# A helical minibinder against an HxlR family regulator

Target, a bacterial transcriptional regulator of the HxlR family: MSKLKNSSHPETICAVDYAFQRIGGKHKGRVLYQLSRKTLRYGELGRRITGITPKMLTQVLRELEEDGLVERKVFQEVPPKVEYSLTDTGRELVPVIMLLADWGRSKMAQVAAT

Starting binder, 70 residues: SDEPMTPKDRRIMERVLAALERIVEKHGYKDTAKGRRLRRRLRELARAIENGASPREVLRRIAAIIAEIS

The two are predicted to dock like this:
């Protein structure tokens, strides 16, 4: 049994991720939430999402781009700058994501109370 | 978990339904096969919530709608 359970209070299981784990998208909700706040570079996303590995982040970003929810912009500089932001569709889903986070927060609080 | 939805869960899922309905209406999928599928899924989601379906079932239906909107 991993020690992560004892040290994995709400800070390691956020409400958005809780809800998305139930609908088949670990970390997708966390990435969408962060990008709803501002356009970010790869390293910035990695630092904001506790516990995500580079492989996981790369895979999630590719999936979100394929889903049409996230766009990747490459600026021709030396070295190249790469930024991620929500598409129009991705931004329209933010209210849905936040409502699912409310549900996840409610369930996390319910489990903690027992 | 397969526990029944609480009244609070139901209210949250009803708001999710309303938000999804607005997205489908705004994007003008009217008169397309995609639009017809989305409206059918929205009706089915509404009935599931009304009938007190489990949170797992309700979330599954929400996920299908999100995937098709994309």
């Amino acid at each position: 049994m991993s020690k992560l359970k004892n040290s994995s209070h709400p800070e390691t299981i956020c409400a958005v991720d809780y809800a998305f784990q139930r609908i088949g998208g670990k970390h997708k909700g966390r990435v969408l939430y962060q990008l709803s706040r501002k356009t970010l570079r790869y390293g910035e996303l990695g630092r904001r999402i506790t516990g995500i590995t580079p492989k996981m982040l790369t895979q999630v970003l590719r999936e979100l781009e394929e889903d049409g929810l996230v766009e990747r912009k490459v600026f021709q500089e030396v070295p190249p700058k790469v930024e991620y932001s929500l598409t129009d569709t991705g931004r329209e889903l933010v209210p849905v994501i936040m409502l699912l986070a409310d549900w996840g927060r409610s369930k996390m609080a319910q489990v903690a109370a027992t | 978990s397969d526990e029944p939805m609480t009244p609070k869960d139901r209210r949250i899922m009803e708001r999710v339904l309303a938000a999804l309905e607005r997205i489908v209406e705004k994007h003008g999928y009217k008169d397309t096969a995609k639009g017809r599928r989305l409206r059918r899924r929205l009706r089915e989601l509404a009935r599931a919530i009304e009938n007190g379906a489990s949170p797992r079932e309700v979330l599954r239906r929400i996920a299908a709608i999100i995937a098709e909107i994309s």

The site follows a target helix from Glu92, across nonpolar Leu93, Val96, Leu99 and Trp103, to Lys107. The binder's first helix lies along this strip, while its third helix and tail also reach target Ile23, Asp67 and Leu69.

All structures and changes in binding described here are computed, not measured. Each variant is made from the parent sequence, the best design so far, and compared with it.

## The first helix and the tail

Variant 1 combines Ile12→Leu, at a contact with target Trp103, and Ser70→Asn, where the tail meets target Asp67 and Leu69. It ranks lower than the parent. No reliable complex emerges, so neither substitution can be singled out.

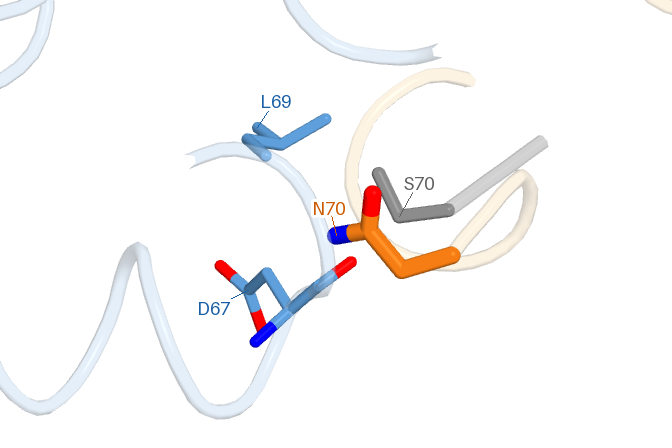
Ser70→Asn beside target Asp67 and Leu69, with the old side chain gray, the new one orange and target residues blue. In every panel, a dashed line is a polar contact in that particular model; some don't hold up in repeat predictions, and the text doesn't count them.

Variant 2 makes Val16→Ile, His27→Asn and Ser70→Ala. Val16 rests on target Leu99, His27 lies against target Glu92 and hydrogen-bonds to it, and Ser70 meets target Asp67 and Leu69. Computed binding goes up, and this becomes the parent sequence. Ile16 additionally reaches target Leu100, Asn27 keeps only the hydrogen bond, and Ala70 retains both neighbors. Isoleucine's extra carbon may fill the nonpolar surface better, though its contribution is not isolated.

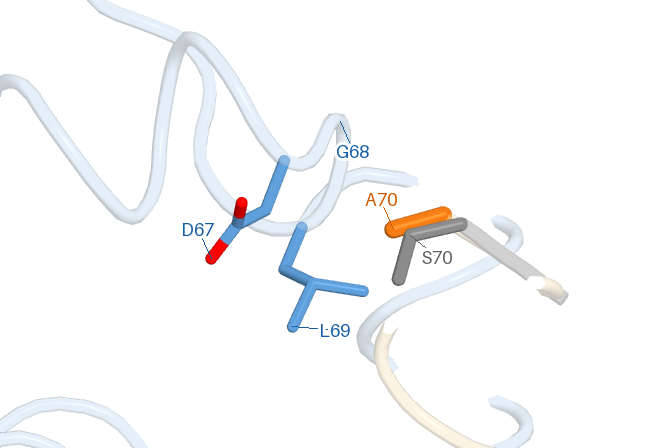
Ser70→Ala beside target Asp67, Gly68 and Leu69.

Variant 3 introduces Thr6→Arg and Lys8→Arg, replacing residues that graze target Lys107 and rest on target Ser106, respectively. The calculation strongly disfavors it. Arg6 hydrogen-bonds to Ser106 but sits near the positive Lys107, Arg8 hardly reaches Ser106, and binder Asp9 loses its hydrogen bond to target Trp103. Repulsion and the lost bond plausibly outweigh the gain.

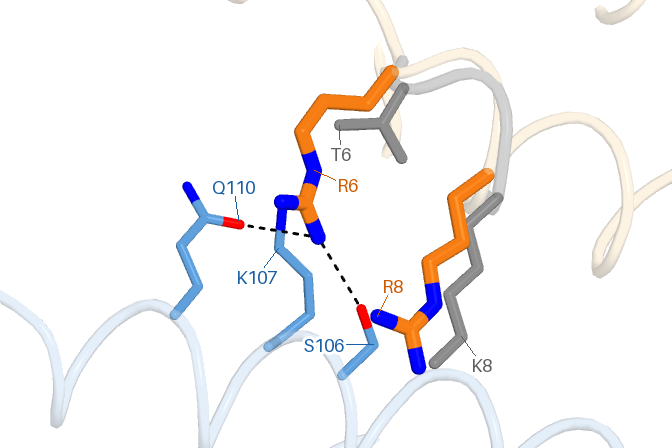
Thr6→Arg and Lys8→Arg near target Ser106, Lys107 and Gln110.

Variant 4 carries Asp9→Glu, Ala19→Asp and Ala70→Leu. Asp9 hydrogen-bonds to target Trp103 and pairs with target Lys107, Ala19 brushes target Val96, and Ala70 meets target Asp67 and Leu69. Predicted binding falls sharply, with no dependable placement of the binder. A carboxylate beside nonpolar Val96 is one possible cause.

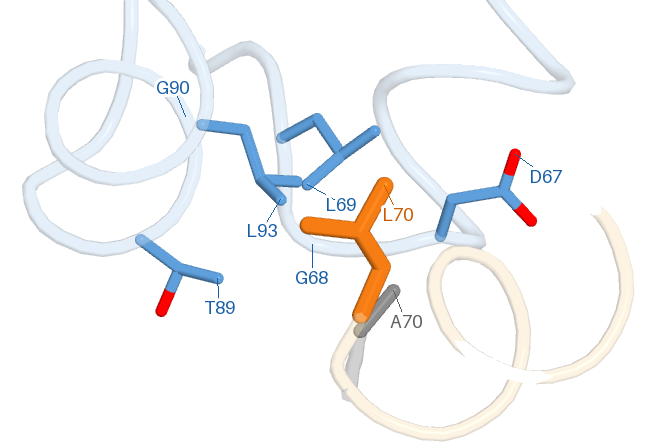
Ala70→Leu, overlaid on the parent's pose, near target Asp67, Leu69 and Thr89.

Variant 5 changes the same two alanines, Ala19→Leu and Ala70→Ser, and adds Lys26→Glu at a salt bridge to target Glu92. It ranks far lower and yields no trustworthy complex. The starting design accommodates Ser70, so suspicion falls on bulk at position 19 or repulsion between the glutamates.

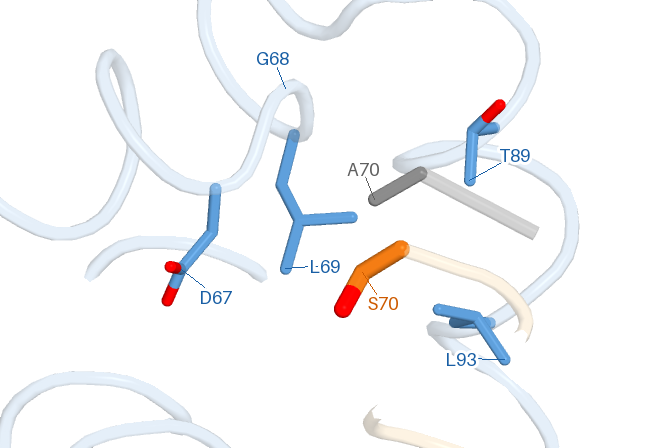
Ala70→Ser near target Asp67, Leu69 and Thr89.

## The nonpolar center

Variant 6 pairs Leu20→Tyr with Leu59→Lys. Leu20 covers target Val96, and Leu59 lies among target Arg22, Ile23 and Trp103. A much weaker binder is expected, and its position is uncertain. Both changes bring polar groups into largely nonpolar surroundings, where shedding water may be costly.

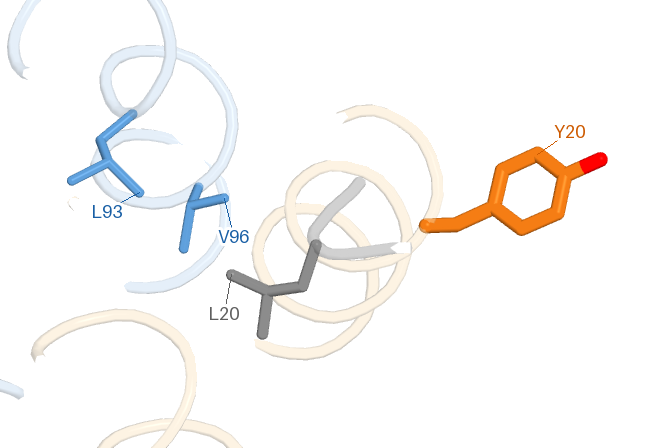
Leu20→Tyr, overlaid on the parent's pose, beside target Leu93 and Val96.

Variant 7 combines Lys8→Leu, Ile23→Lys and Leu59→Met. On the target, the first old residue touches Ser106, the second Glu92 and Leu93, and the third Arg22, Ile23 and Trp103. Computed binding drops steeply, leaving no credible arrangement. A charge beside Leu93 is a plausible liability, but the other changes may contribute.

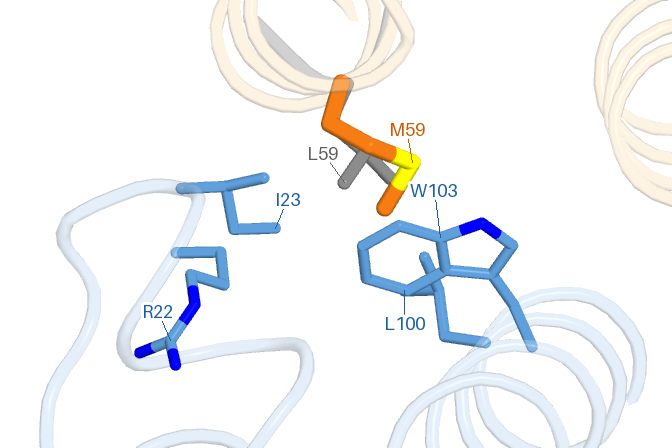
Leu59→Met among target Arg22, Ile23, Leu100 and Trp103.

In variant 8, Asp9→Ile and Leu59→Arg replace two residues that touch target Trp103. The pair is strongly disfavored, and the model finds no reliable fit. Isoleucine cannot supply aspartate's hydrogen bond or salt bridge, and arginine could repel target Arg22; either might matter.

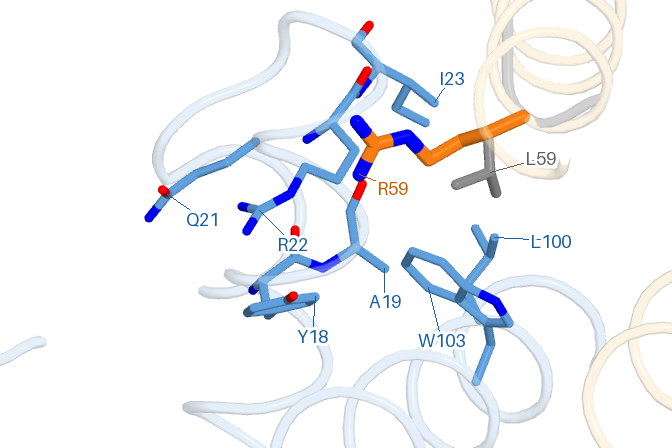
Leu59→Arg, overlaid on the parent's pose, near target Arg22, Ile23 and Trp103.

Variant 9 makes only Arg60→Trp, at a glancing contact with target Ile23. It is predicted to weaken binding. The binder shifts, with Trp60 merely brushing target Thr12 and Ala15. Binder Leu59 trades target Ile23 for Phe20, while binder Ile12 and Ile23 lose target Asp102 and Leu93, respectively. The large ring seems to disturb existing packing and offer little in return.

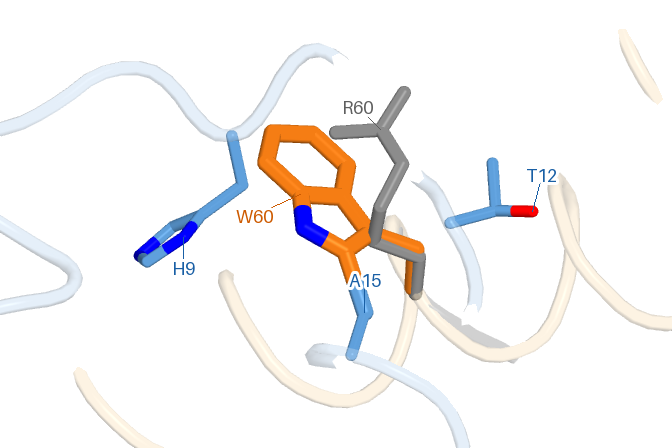
Arg60→Trp near target His9, Thr12 and Ala15, with the old binder overlaid on the new pose.

Variant 10, Ile23→His, replaces the binder side chain lying against target Glu92 and Leu93. It ranks far lower, without a dependable complex. Because the substitution stands alone, it suggests that this position needs aliphatic packing that a flat, polar ring cannot supply.

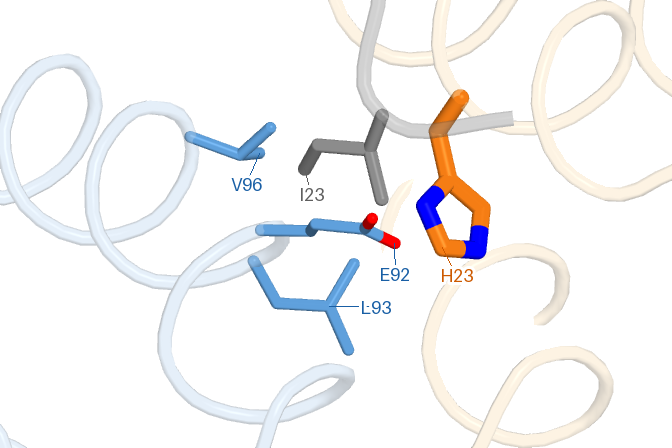
Ile23→His beside target Glu92, Leu93 and Val96.

## The third helix and the interface margins

Variant 11 introduces Ala67→Phe, where alanine has no consistent target contact. The substitution is predicted to strengthen binding and joins the parent sequence. The ring lies against target Lys28 and Asp67, and binder Ile66 gains target Val96. Phenylalanine probably spans a gap that alanine leaves open; even charged residues offer carbon atoms to pack against.

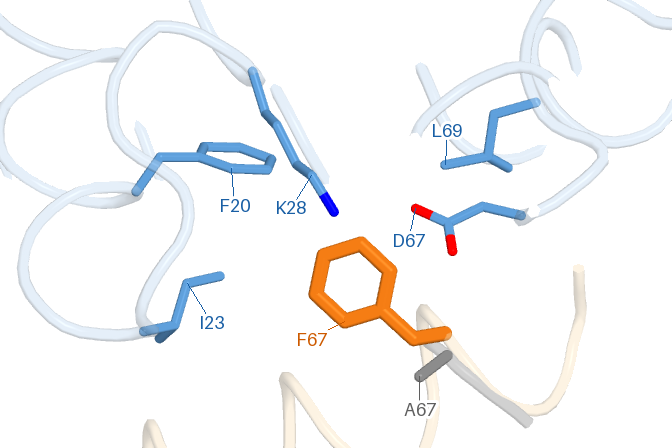
Ala67→Phe among target Phe20, Lys28, Asp67 and Leu69.

Variant 12, Gly28→Gln, alters a binder loop residue with no lasting hold on the target. It ranks higher and is carried forward. Gln28 finds no partner either. Elsewhere, binder Ile12, Lys26 and Phe67 gain packing with target Leu99, Glu92 and Phe20, respectively, while binder Ala70 leaves target Asp67 and Leu69. The effect may be indirect, through the loop's shape, but the contacts do not establish a cause.

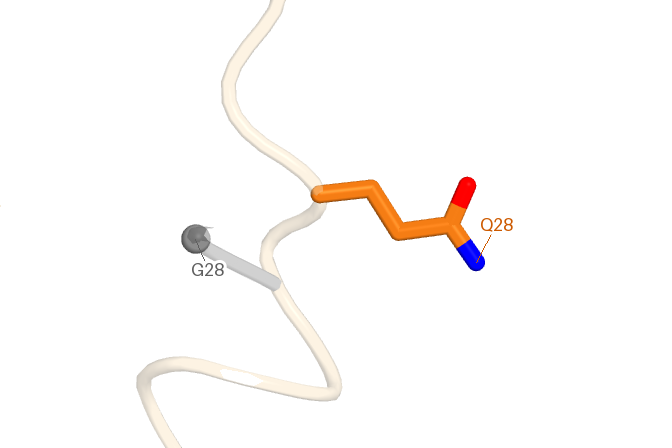
Gly28→Gln, with no target residue close enough to draw.

Variant 13 makes Arg15→Lys over target Leu99. Computed binding is essentially unchanged, and the parent keeps arginine. Lysine also rests on Leu99, although binder Lys26 loses its packing with target Glu92. Either side chain's hydrocarbon stem apparently serves.

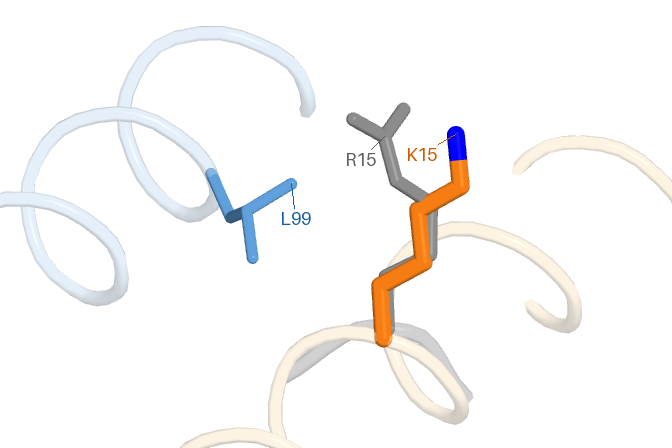
Arg15→Lys beside target Leu99.

Variant 14 combines Glu3→Ser, Ala19→Glu and Ile23→Lys. Glu3 has no stable partner, Ala19 grazes target Val96, and binder Ile23 meets target Glu92 and Leu93. It is expected to be a much weaker binder. Ser3 remains free, Glu19 reaches target Pro95, and Lys23 forms a salt bridge with Glu92. However, neither Lys23 nor binder Ile66 now covers Leu93, and contacts around the tail rearrange. The ion pair may be poor compensation for lost nonpolar packing.

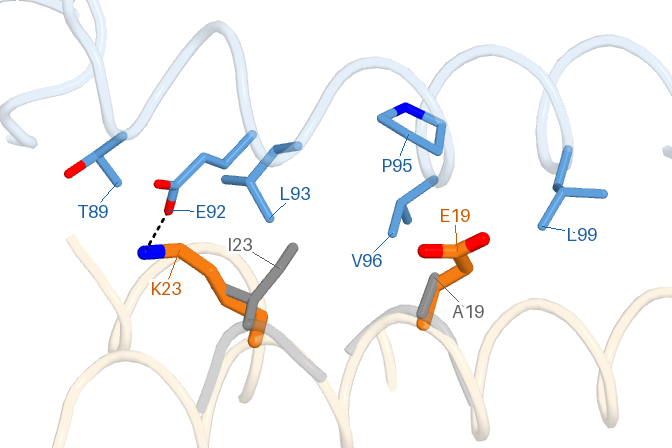
Ile23→Lys and Ala19→Glu near target Glu92, Leu93, Pro95 and Val96.

Variant 15, Ala63→Arg, enlarges a residue that sits against target Ile23. Computed binding goes down sharply. Arginine keeps that contact and hydrogen-bonds to the same residue's backbone, but binder Ile12 loses target Leu99, and binder Ile23 and Lys26 lose packing with target Glu92. Its bulk may lever the first helix away from its best fit.

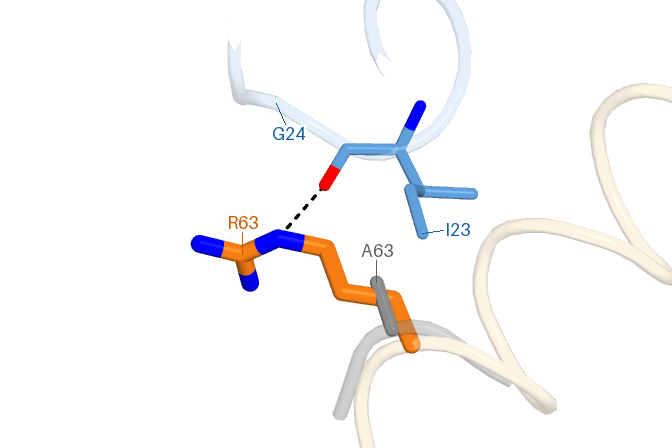
Ala63→Arg beside target Ile23 and Gly24.

## Around target Trp103 and Glu92

Variant 16 pairs Met13→Phe with Leu59→Gly. Both old residues touch target Trp103, and Leu59 also meets target Ile23. The calculation favors the pair, which enters the parent sequence. Phe13 lies against Trp103, while Gly59 scarcely reaches Ile23. Binder Pro55 now meets Trp103 as binder Asp9 loses its packing there, and Phe67 exchanges target Ile23 for Gly25 and Leu69. Removing leucine may let the phenyl ring and proline settle around the tryptophan. That would fit the poor predictions for variants with long side chains at position 59, but neither substitution is tested alone.

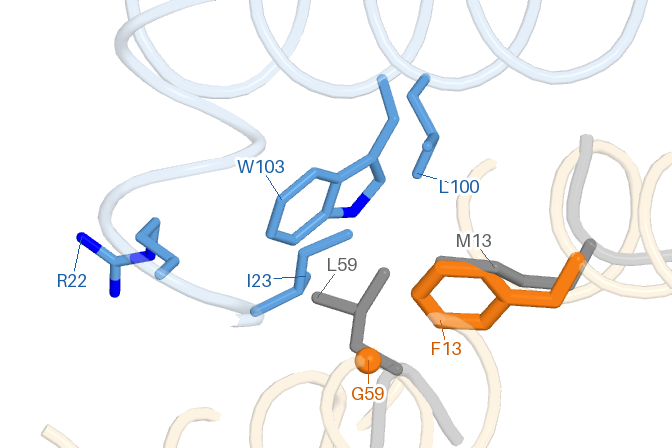
Leu59→Gly and Met13→Phe near target Arg22, Ile23, Leu100 and Trp103.

Variant 17 makes Ile12→Lys and Phe13→Ile. Ile12 spans target Leu99, Asp102 and Trp103, and Phe13 shares that tryptophan. The variant ranks far lower. In a shifted complex, both new residues touch Trp103, and Lys12 pairs with Asp102 and reaches target Ser106 but leaves Leu99. Binder Lys8, Ile23 and Ala70 also lose contacts. Again, a new salt bridge seems unable to repay disrupted packing, though either substitution could be responsible.

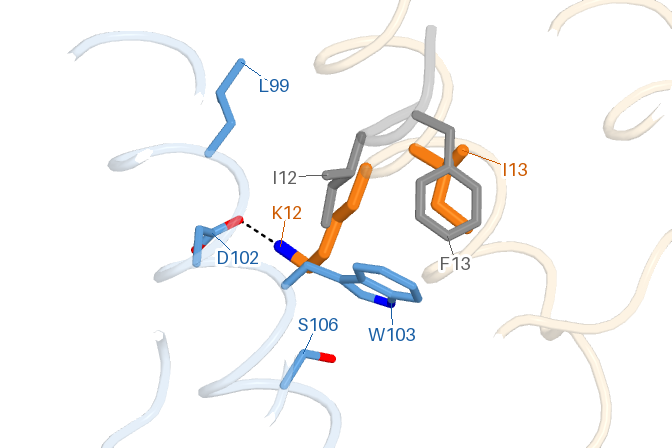
Ile12→Lys and Phe13→Ile near target Leu99, Asp102, Trp103 and Ser106.

Variant 18, Lys26→Arg, replaces a residue that both lies against target Glu92 and pairs with its charge. Predicted binding stays about level, so lysine remains. Arginine keeps the salt bridge without the packing, suggesting that charge matters more than shape here.

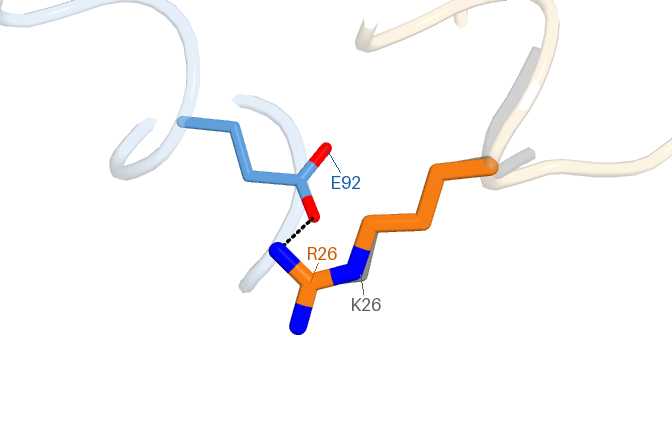
Lys26→Arg beside target Glu92.

## The interface as a whole

The best design is variant 16, which ranks far higher than the start. It carries Met13→Phe, Val16→Ile, His27→Asn, Gly28→Gln, Leu59→Gly, Ala67→Phe and Ser70→Ala.

Final sequence: SDEPMTPKDRRIFERILAALERIVEKNQYKDTAKGRRLRRRLRELARAIENGASPREVGRRIAAIIFEIA

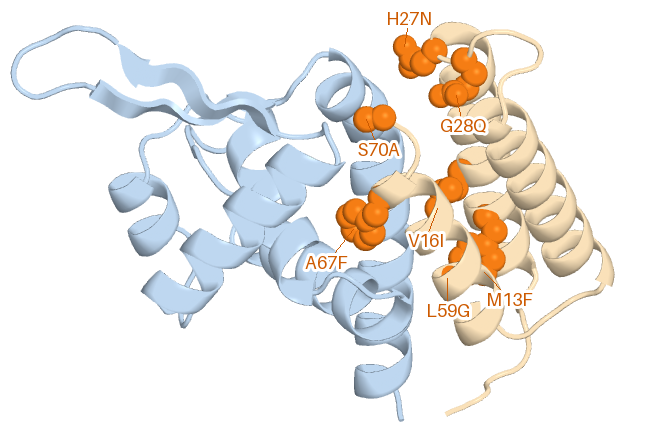
The final complex, with the target pale blue, the binder pale orange and side chains that differ from the start as orange spheres.

The predictions favor a continuous nonpolar face, with binder Ile12, Ile16, Leu20, Ile23 and Ile66 covering the target strip from Leu93 to Trp103. Binder Phe13 and Pro55 flank that tryptophan, with glycine at position 59, while an aromatic ring at position 67 extends the interface toward target Phe20, Lys28 and Leu69. Polar partners suit the ends: binder Asp9 for target Trp103 and Lys107, and lysine or arginine at position 26 for target Glu92. Glutamine is favored over glycine at binder position 28 despite making no direct contact.

The calculation disfavors polar or charged replacements for binder Ile23, arginine in place of the small Ala63, and tryptophan at position 60. Variants that put like charges near target Glu92 or Lys107 also fare poorly, though always alongside other changes. Above all, the predictions favor keeping the nonpolar packing intact over trading it for another hydrogen bond or salt bridge.